The surface covered by the binder ran from the exposed strands of a β-sheet, across an acidic loop, to a helix with a hydrophobic face and charged residues at either end. It belonged to a HicB-like antitoxin domain-containing protein, and the binder was a helical miniprotein of 87 residues.

Target sequence: MAKYIYPAVFTPEGNGYFIDFPDFDACYTQGSDIADGITMAEDVLSLMLTHFEDEQREIPAASSIKSLSLTEDAFATYISCDTTVYRRRMNNTAVKKTLTIPSWLNDSAVAAGLNFSQVLQEALRQKLNIL

Starting binder sequence: MSEEEQIEMVEEIVRLVLEEGRNDEEALEIFDELMKEFEKKVNSIAAVYYMHSRFIQLLEEGKISFDVFEEAIKAVKRLYKKVRAAQ

In silico complex, binder last:
Amino acid sequence: MAKYIYPAVFTPEGNGYFIDFPDFDACYTQGSDIADGITMAEDVLSLMLTHFEDEQREIPAASSIKSLSLTEDAFATYISCDTTVYRRRMNNTAVKKTLTIPSWLNDSAVAAGLNFSQVLQEALRQKLNIL
Amino acid sequence: MSEEEQIEMVEEIVRLVLEEGRNDEEALEIFDELMKEFEKKVNSIAAVYYMHSRFIQLLEEGKISFDVFEEAIKAVKRLYKKVRAAQ
């Protein structure tokens, strides 16, 4: 299950917010208002965690908001993300692959009216245990 | 130096890191050297955040590795804190 929740600290900055995740060294963003900030925080958290997953890095434990030391003008809220949802959104780009297969197999597949791209994608998803 | 000129410096840093960094170590060495000069001149929070946004974009486009991104973004966060403290 690739769902996470972490506290984010919102600090006023001009007419918007600087947003920082204290459990990560380099996970921060900004937002123009609270609603935009929550959206931006989810995106940067998802970006960070998908890369931690891909590199098999230790994922830090989430702090409690109650354990944070906040400046007078800051507040904290929990931000959730789902790395599965994020990966689907980011994997919308097709790439071309040049492949070689035996001619008898090619001819049979063409005669059967198979879509090579679709068949390949289905096979890859199954081998990777992806829907 | 205007905010617009500071943003142009960010684009030059990005260009040089991408064009002249042949591997992660070289990219970070180039970034670190250029950041030393940028730190002396920058006074716009917007320019610092522009740099942050550019490095996110580079990571998403696969133009830099996550290791390069992490080190660059740590430096940008330190710069943000310095520029904000001077406000």

All structures were predicted, and every effect came from comparing the modelled interfaces, with nothing measured. The binder met the target through its third helix (including Y49, H52 and L59) and its fourth (including F66, E70, K77 and R84). Substitutions always refer to the binder. Each mutant was built on, and compared with, the best design so far, called the baseline.

With H52->E and F66->L, the modelled interface deteriorated sharply. The mutant could not be placed reliably on the target. H52 had hydrogen-bonded to the backbone of target Y28, while F66 had lain against target M48, H51, F52 and R57. Adding a charge at one site and removing a ring at the other could each have been costly.

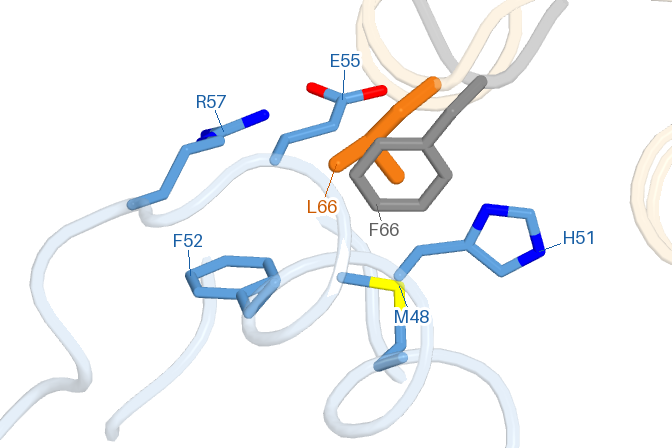
F66->L beside target M48, H51, F52, E55 and R57, with the old side chain gray, the new one orange and the target's residues blue. These views use one predicted model apiece and draw its polar contacts as dashes; the description keeps to bonds found in a majority of the models.

K74->M together with K81->H made computed binding go up. M74 gave up the lysine's salt bridge to target D25 but still rested on D25 and A26 in the loop. H81 reached target F18, whereas K81 had had no consistent partner. The new ring contact may have helped, though the two effects were not separated. Both substitutions entered the baseline.

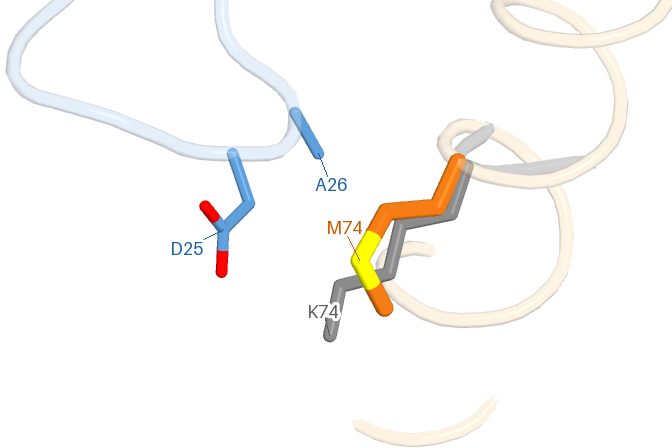
K74->M next to target D25 and A26.

For F66->L with V76->I, computed binding went down steeply. The binder adopted another pose, in which L66 only grazed target K3, I5 and S80, having left the pocket around M48 and F52. I76 lost the valine's faint contact with target Y28.

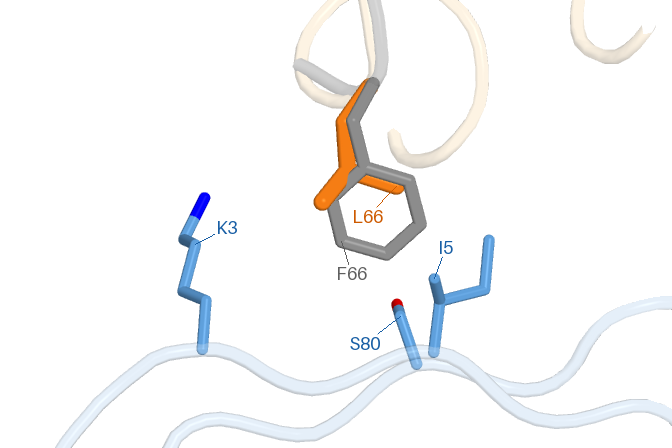
F66->L near target K3, I5 and S80, with the baseline binder superposed on the mutant's pose.

The next mutant carried L59->W and K77->Y, and its modelled interface deteriorated severely. No dependable binding arrangement emerged. L59 had fitted against target L47 and H51, where tryptophan may have been too bulky. K77 had formed a salt bridge with target D20, which a neutral tyrosine could not reproduce.

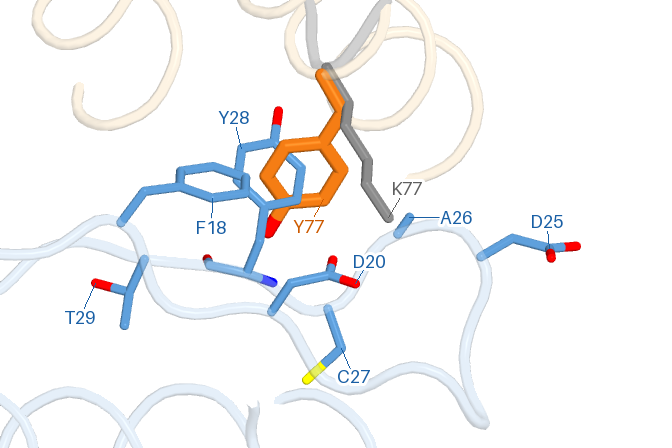
K77->Y among target F18, D20, D25 and Y28, with the mutant superposed on the baseline's pose.

F66->Y sent computed binding down. The ring stayed against target M48, H51 and F52, now touching R57 in place of E55, and binder E60 settled against target L47. These contacts did not explain the decline. Possibly the added hydroxyl was poorly accommodated in a largely nonpolar pocket.

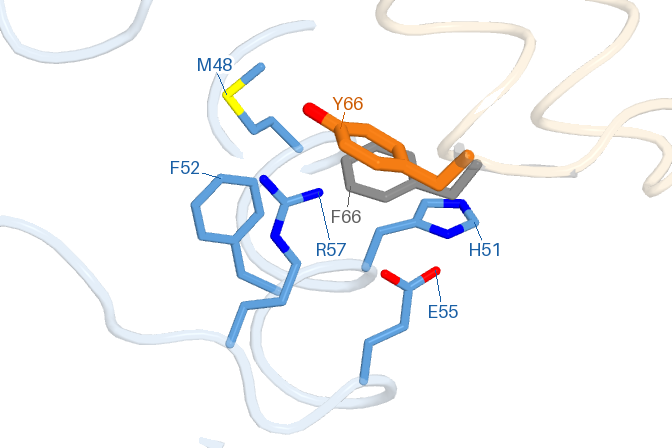
F66->Y with target M48, H51, F52, E55 and R57.

When F66->L was made alone, the modelled interface deteriorated greatly. The binder again shifted to a different pose, with L66 against target I5. This substitution was therefore enough to disrupt the predicted complex, and could account for the earlier losses in mutants that carried it. Leucine is hydrophobic too, so the pocket seemed to need the size and flat face of an aromatic ring.

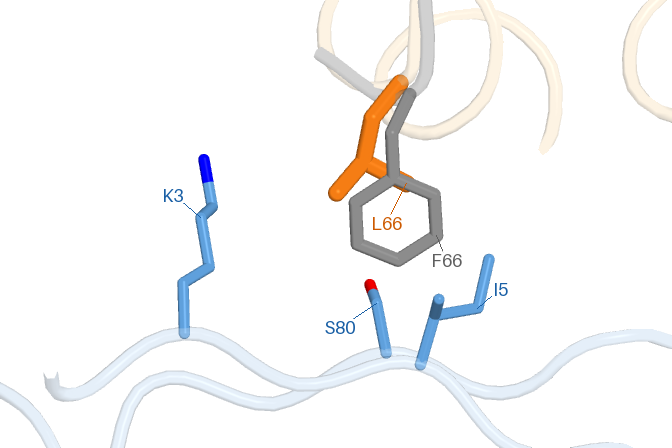
F66->L near target K3, I5 and S80, with the baseline binder overlaid on the mutant's pose.

After M74->Y, computed binding went down by a wide margin. The binder's position became uncertain. Lysine and methionine, both unbranched and flexible, had each lain along target D25 and A26, which suggested that a broad, rigid ring could not follow this loop.

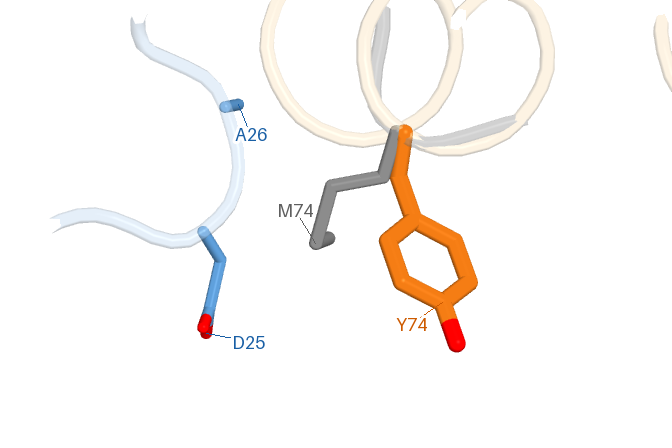
M74->Y beside target D25 and A26, with the mutant superposed on the baseline's pose.

Pairing I73->F with Y80->K caused the modelled interface to deteriorate heavily. The prediction offered no trustworthy complex. I73 had sat against target A26 and Y28, close enough for a backbone hydrogen bond with Y28, so phenylalanine may have lacked room. Y80 had hydrogen-bonded to target E13 and covered F18, a double role that lysine would struggle to fill.

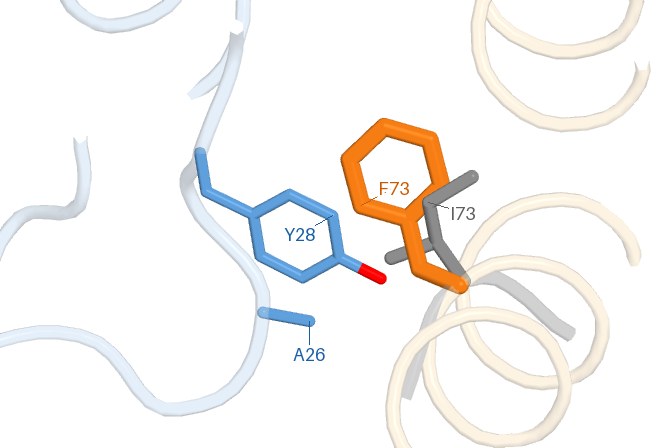
I73->F against target A26 and Y28.

Y49->L was combined with F66->L, and computed binding went far down. No convincing placement was found. Y49 had rested on target F18 and Q30, but because F66->L was so damaging by itself, this mutant said little about leucine at position 49.

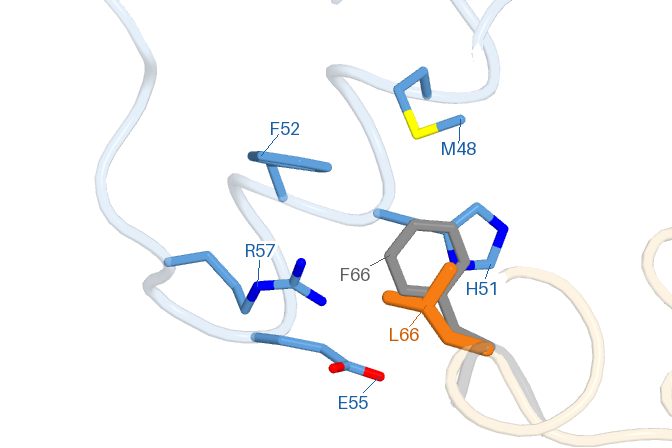
F66->L among target M48, H51, F52, E55 and R57, with the mutant overlaid on the baseline's pose.

With K77->Y as the only substitution, the modelled interface deteriorated. Tyrosine kept the contacts with target Y28 and reached F18, but the salt bridge to target D20 became an ordinary hydrogen bond, and binder M74 lost touch with target D25. A positive charge apparently suited this acidic stretch better than extra aromatic surface. The decline was milder than with L59->W included, implying that the tryptophan had done harm of its own.

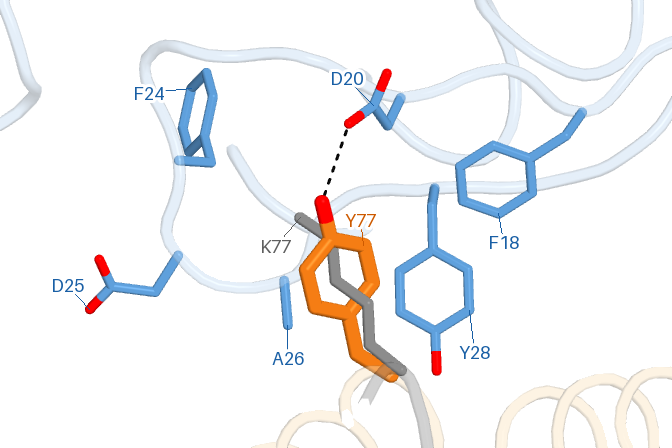
K77->Y with target F18, D20, D25 and Y28.

Computed binding went down for I45->R plus R84->Y. R45 leaned on target E13, which the isoleucine had only brushed, yet formed no salt bridge. Y84 stayed against E13 but lacked the charge pairing of R84. The arginine at position 45 seemed not to replace the one removed.

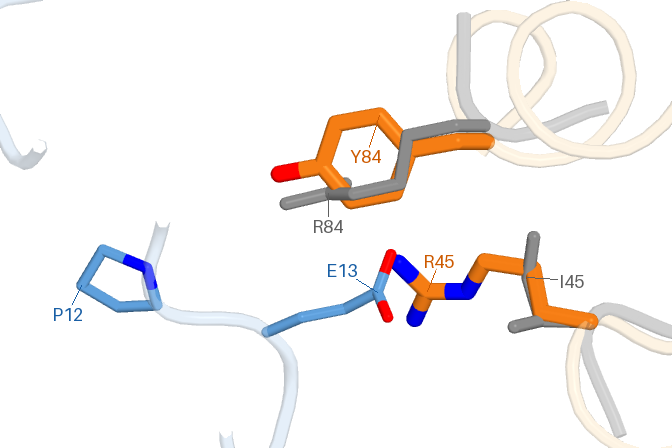
R84->Y and I45->R around target P12 and E13.

K77->N and R84->M together made the modelled interface deteriorate drastically. The binder could not be confidently located. The pair removed the positive partners of target D20 and E13 at once, a plausible cause, although each substitution's share was unknown.

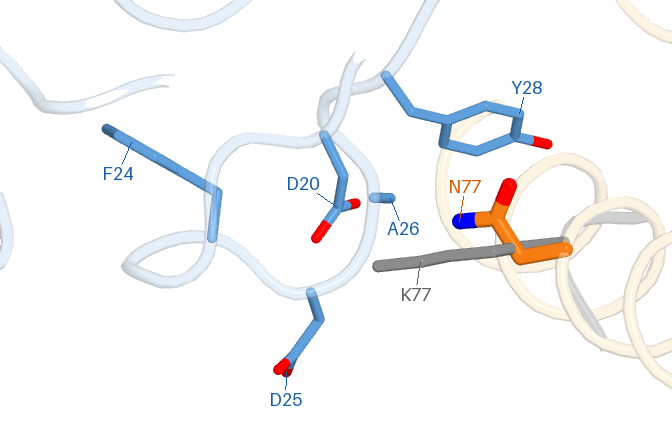
K77->N near target D20, D25 and Y28, with the mutant superposed on the baseline's pose.

The charge reversal E70->R drove computed binding sharply down. E70 had formed a salt bridge with target R57, whereas R70 placed a like charge beside it. The arginine did pair with target D25, and binder Y49 gained a hydrogen bond to target T29, but binder M74 came away from target A26. Trading attraction for repulsion at R57 probably outweighed the gains.

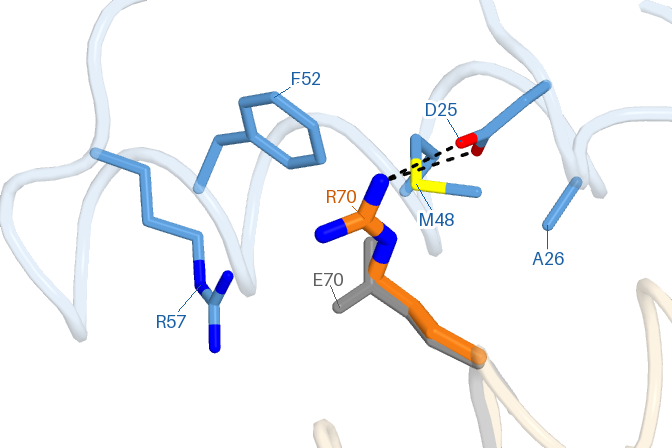
E70->R with target D25, A26, M48, F52 and R57.

In the mutant with H52->W and K77->H, the modelled interface deteriorated substantially. No reliable pose remained. Both original residues had gripped target Y28. Tryptophan may have crowded that strand, while histidine, shorter than lysine and mostly neutral, would be a poor partner for target D20.

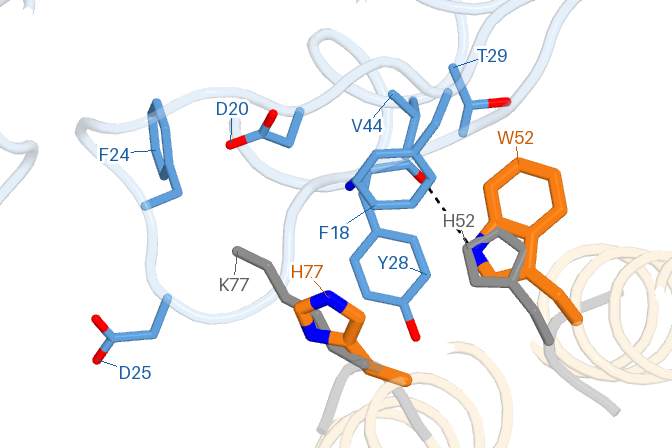
K77->H and H52->W around target F18, D20, Y28 and T29.

L59->Y accompanied by E70->I brought computed binding down a long way. The complex was too uncertain to read new contacts from. Isoleucine could not maintain the salt bridge to target R57, and tyrosine, like tryptophan before it, may have fitted badly against target L47 and H51.

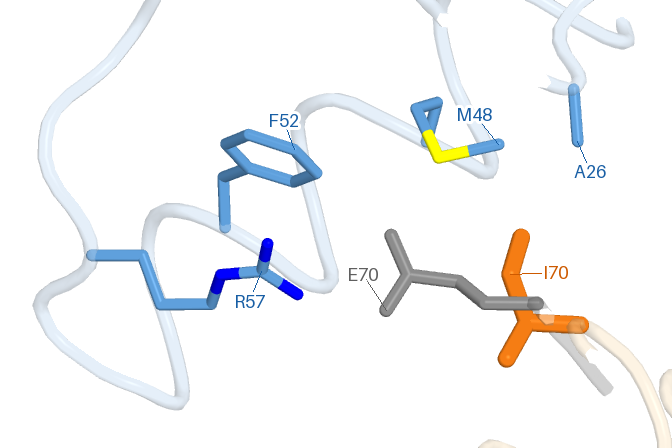
E70->I beside target A26, M48, F52 and R57.

With the charge reversal E60->K, the modelled interface improved. The glutamate had only skimmed target L47, Y86 and M90. Lysine formed a salt bridge with target D43 and lay against L47, apparently making use of both its charged tip and its hydrocarbon stem. Elsewhere, binder Y49 reached target E13, and binder K77 hydrogen-bonded to the backbone of target D25. K60 was carried into the baseline.

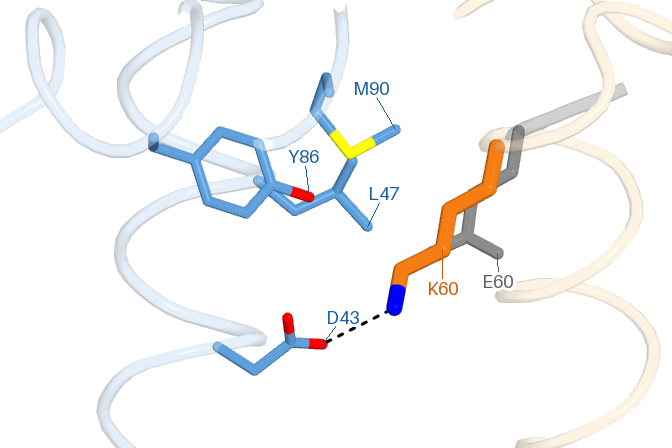
E60->K with target D43, L47, Y86 and M90.

Y49->L and I73->A were made together, and computed binding went up. L49 kept target F18 and Q30 while letting go of E13. A73 no longer packed against target Y28, but retained A26 and the backbone hydrogen bond with Y28.

Nearby, binder H52 gained another hydrogen bond to target Y28, and binder F69 and K77 reached target M48 and F18, respectively. Binder H52, I56 and H81 lost their respective contacts with target T29, L47 and F18. Smaller side chains may have let the helices settle into a better fit, though neither substitution could be credited alone. Both joined the baseline.

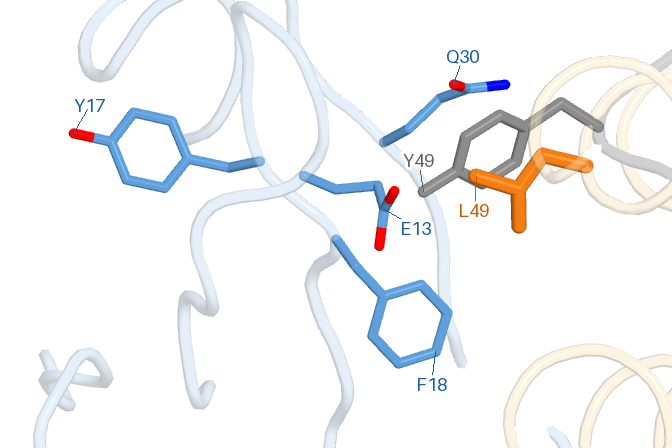
Y49->L beside target E13, Y17, F18 and Q30.

For H52->L with F66->Q, the modelled interface deteriorated markedly. L52 touched target Y28 and T29 but could not supply the histidine's hydrogen bonds. Polar Q66 stayed by target H51 and E55 and lost M48, F52 and R57. Binder D67 also lost its salt bridge to target R57, and binder K77 its contacts with target F18 and the D25 backbone. Both ends of the interface appeared to have loosened.

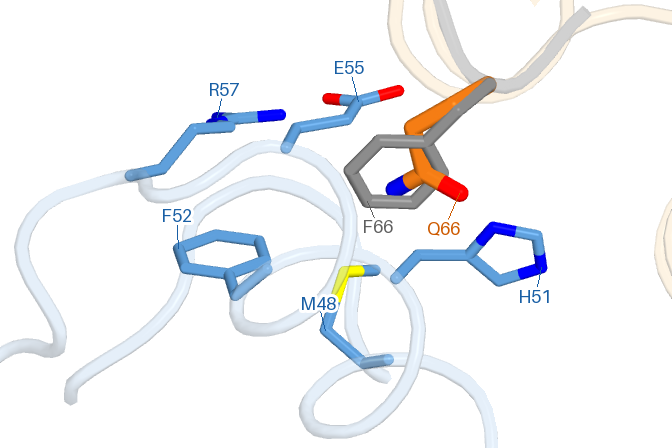
F66->Q with target M48, H51, F52, E55 and R57.

The best design overall carried Y49->L, E60->K, I73->A, K74->M and K81->H. Its complex was confidently predicted, and its computed binding was far better than that of the starting binder.

Final binder sequence: MSEEEQIEMVEEIVRLVLEEGRNDEEALEIFDELMKEFEKKVNSIAAVLYMHSRFIQLLKEGKISFDVFEEAAMAVKRLYHKVRAAQ

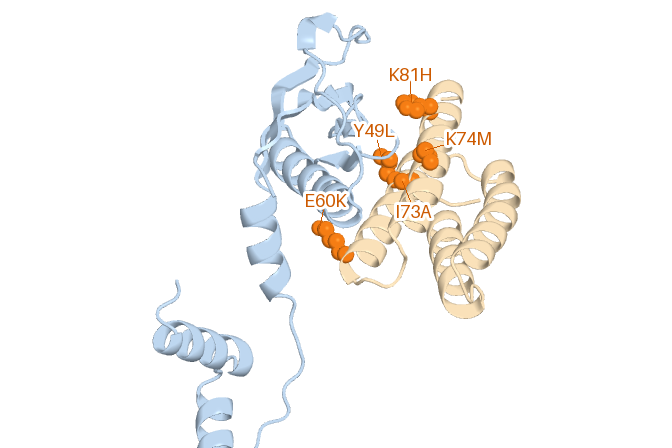
The whole final complex, with the target pale blue, the binder pale orange and the side chains that differ from the start as orange spheres.

Taken together, the predictions favored phenylalanine at binder position 66, in the pocket formed by target M48, H51 and F52. Tyrosine there was worse and leucine much worse. They also favored charges matched to the target: binder K60 opposite D43, E70 opposite R57, K77 opposite D20 and, on evidence from paired substitutions only, R84 opposite E13.

Along the sheet, the preferred design used binder H52 to hydrogen-bond with target Y28, and binder Y80 to span target E13 and F18. It had compact nonpolar residues at binder positions 49, 59 and 73, and a flexible methionine at 74. Most of these were changed only in pairs, so those preferences were less certain. The predictions argued against weakening the pocket at position 66, putting a positive charge beside target R57, neutralizing position 77, or placing a bulky ring at position 74 and probably at 59 or 73.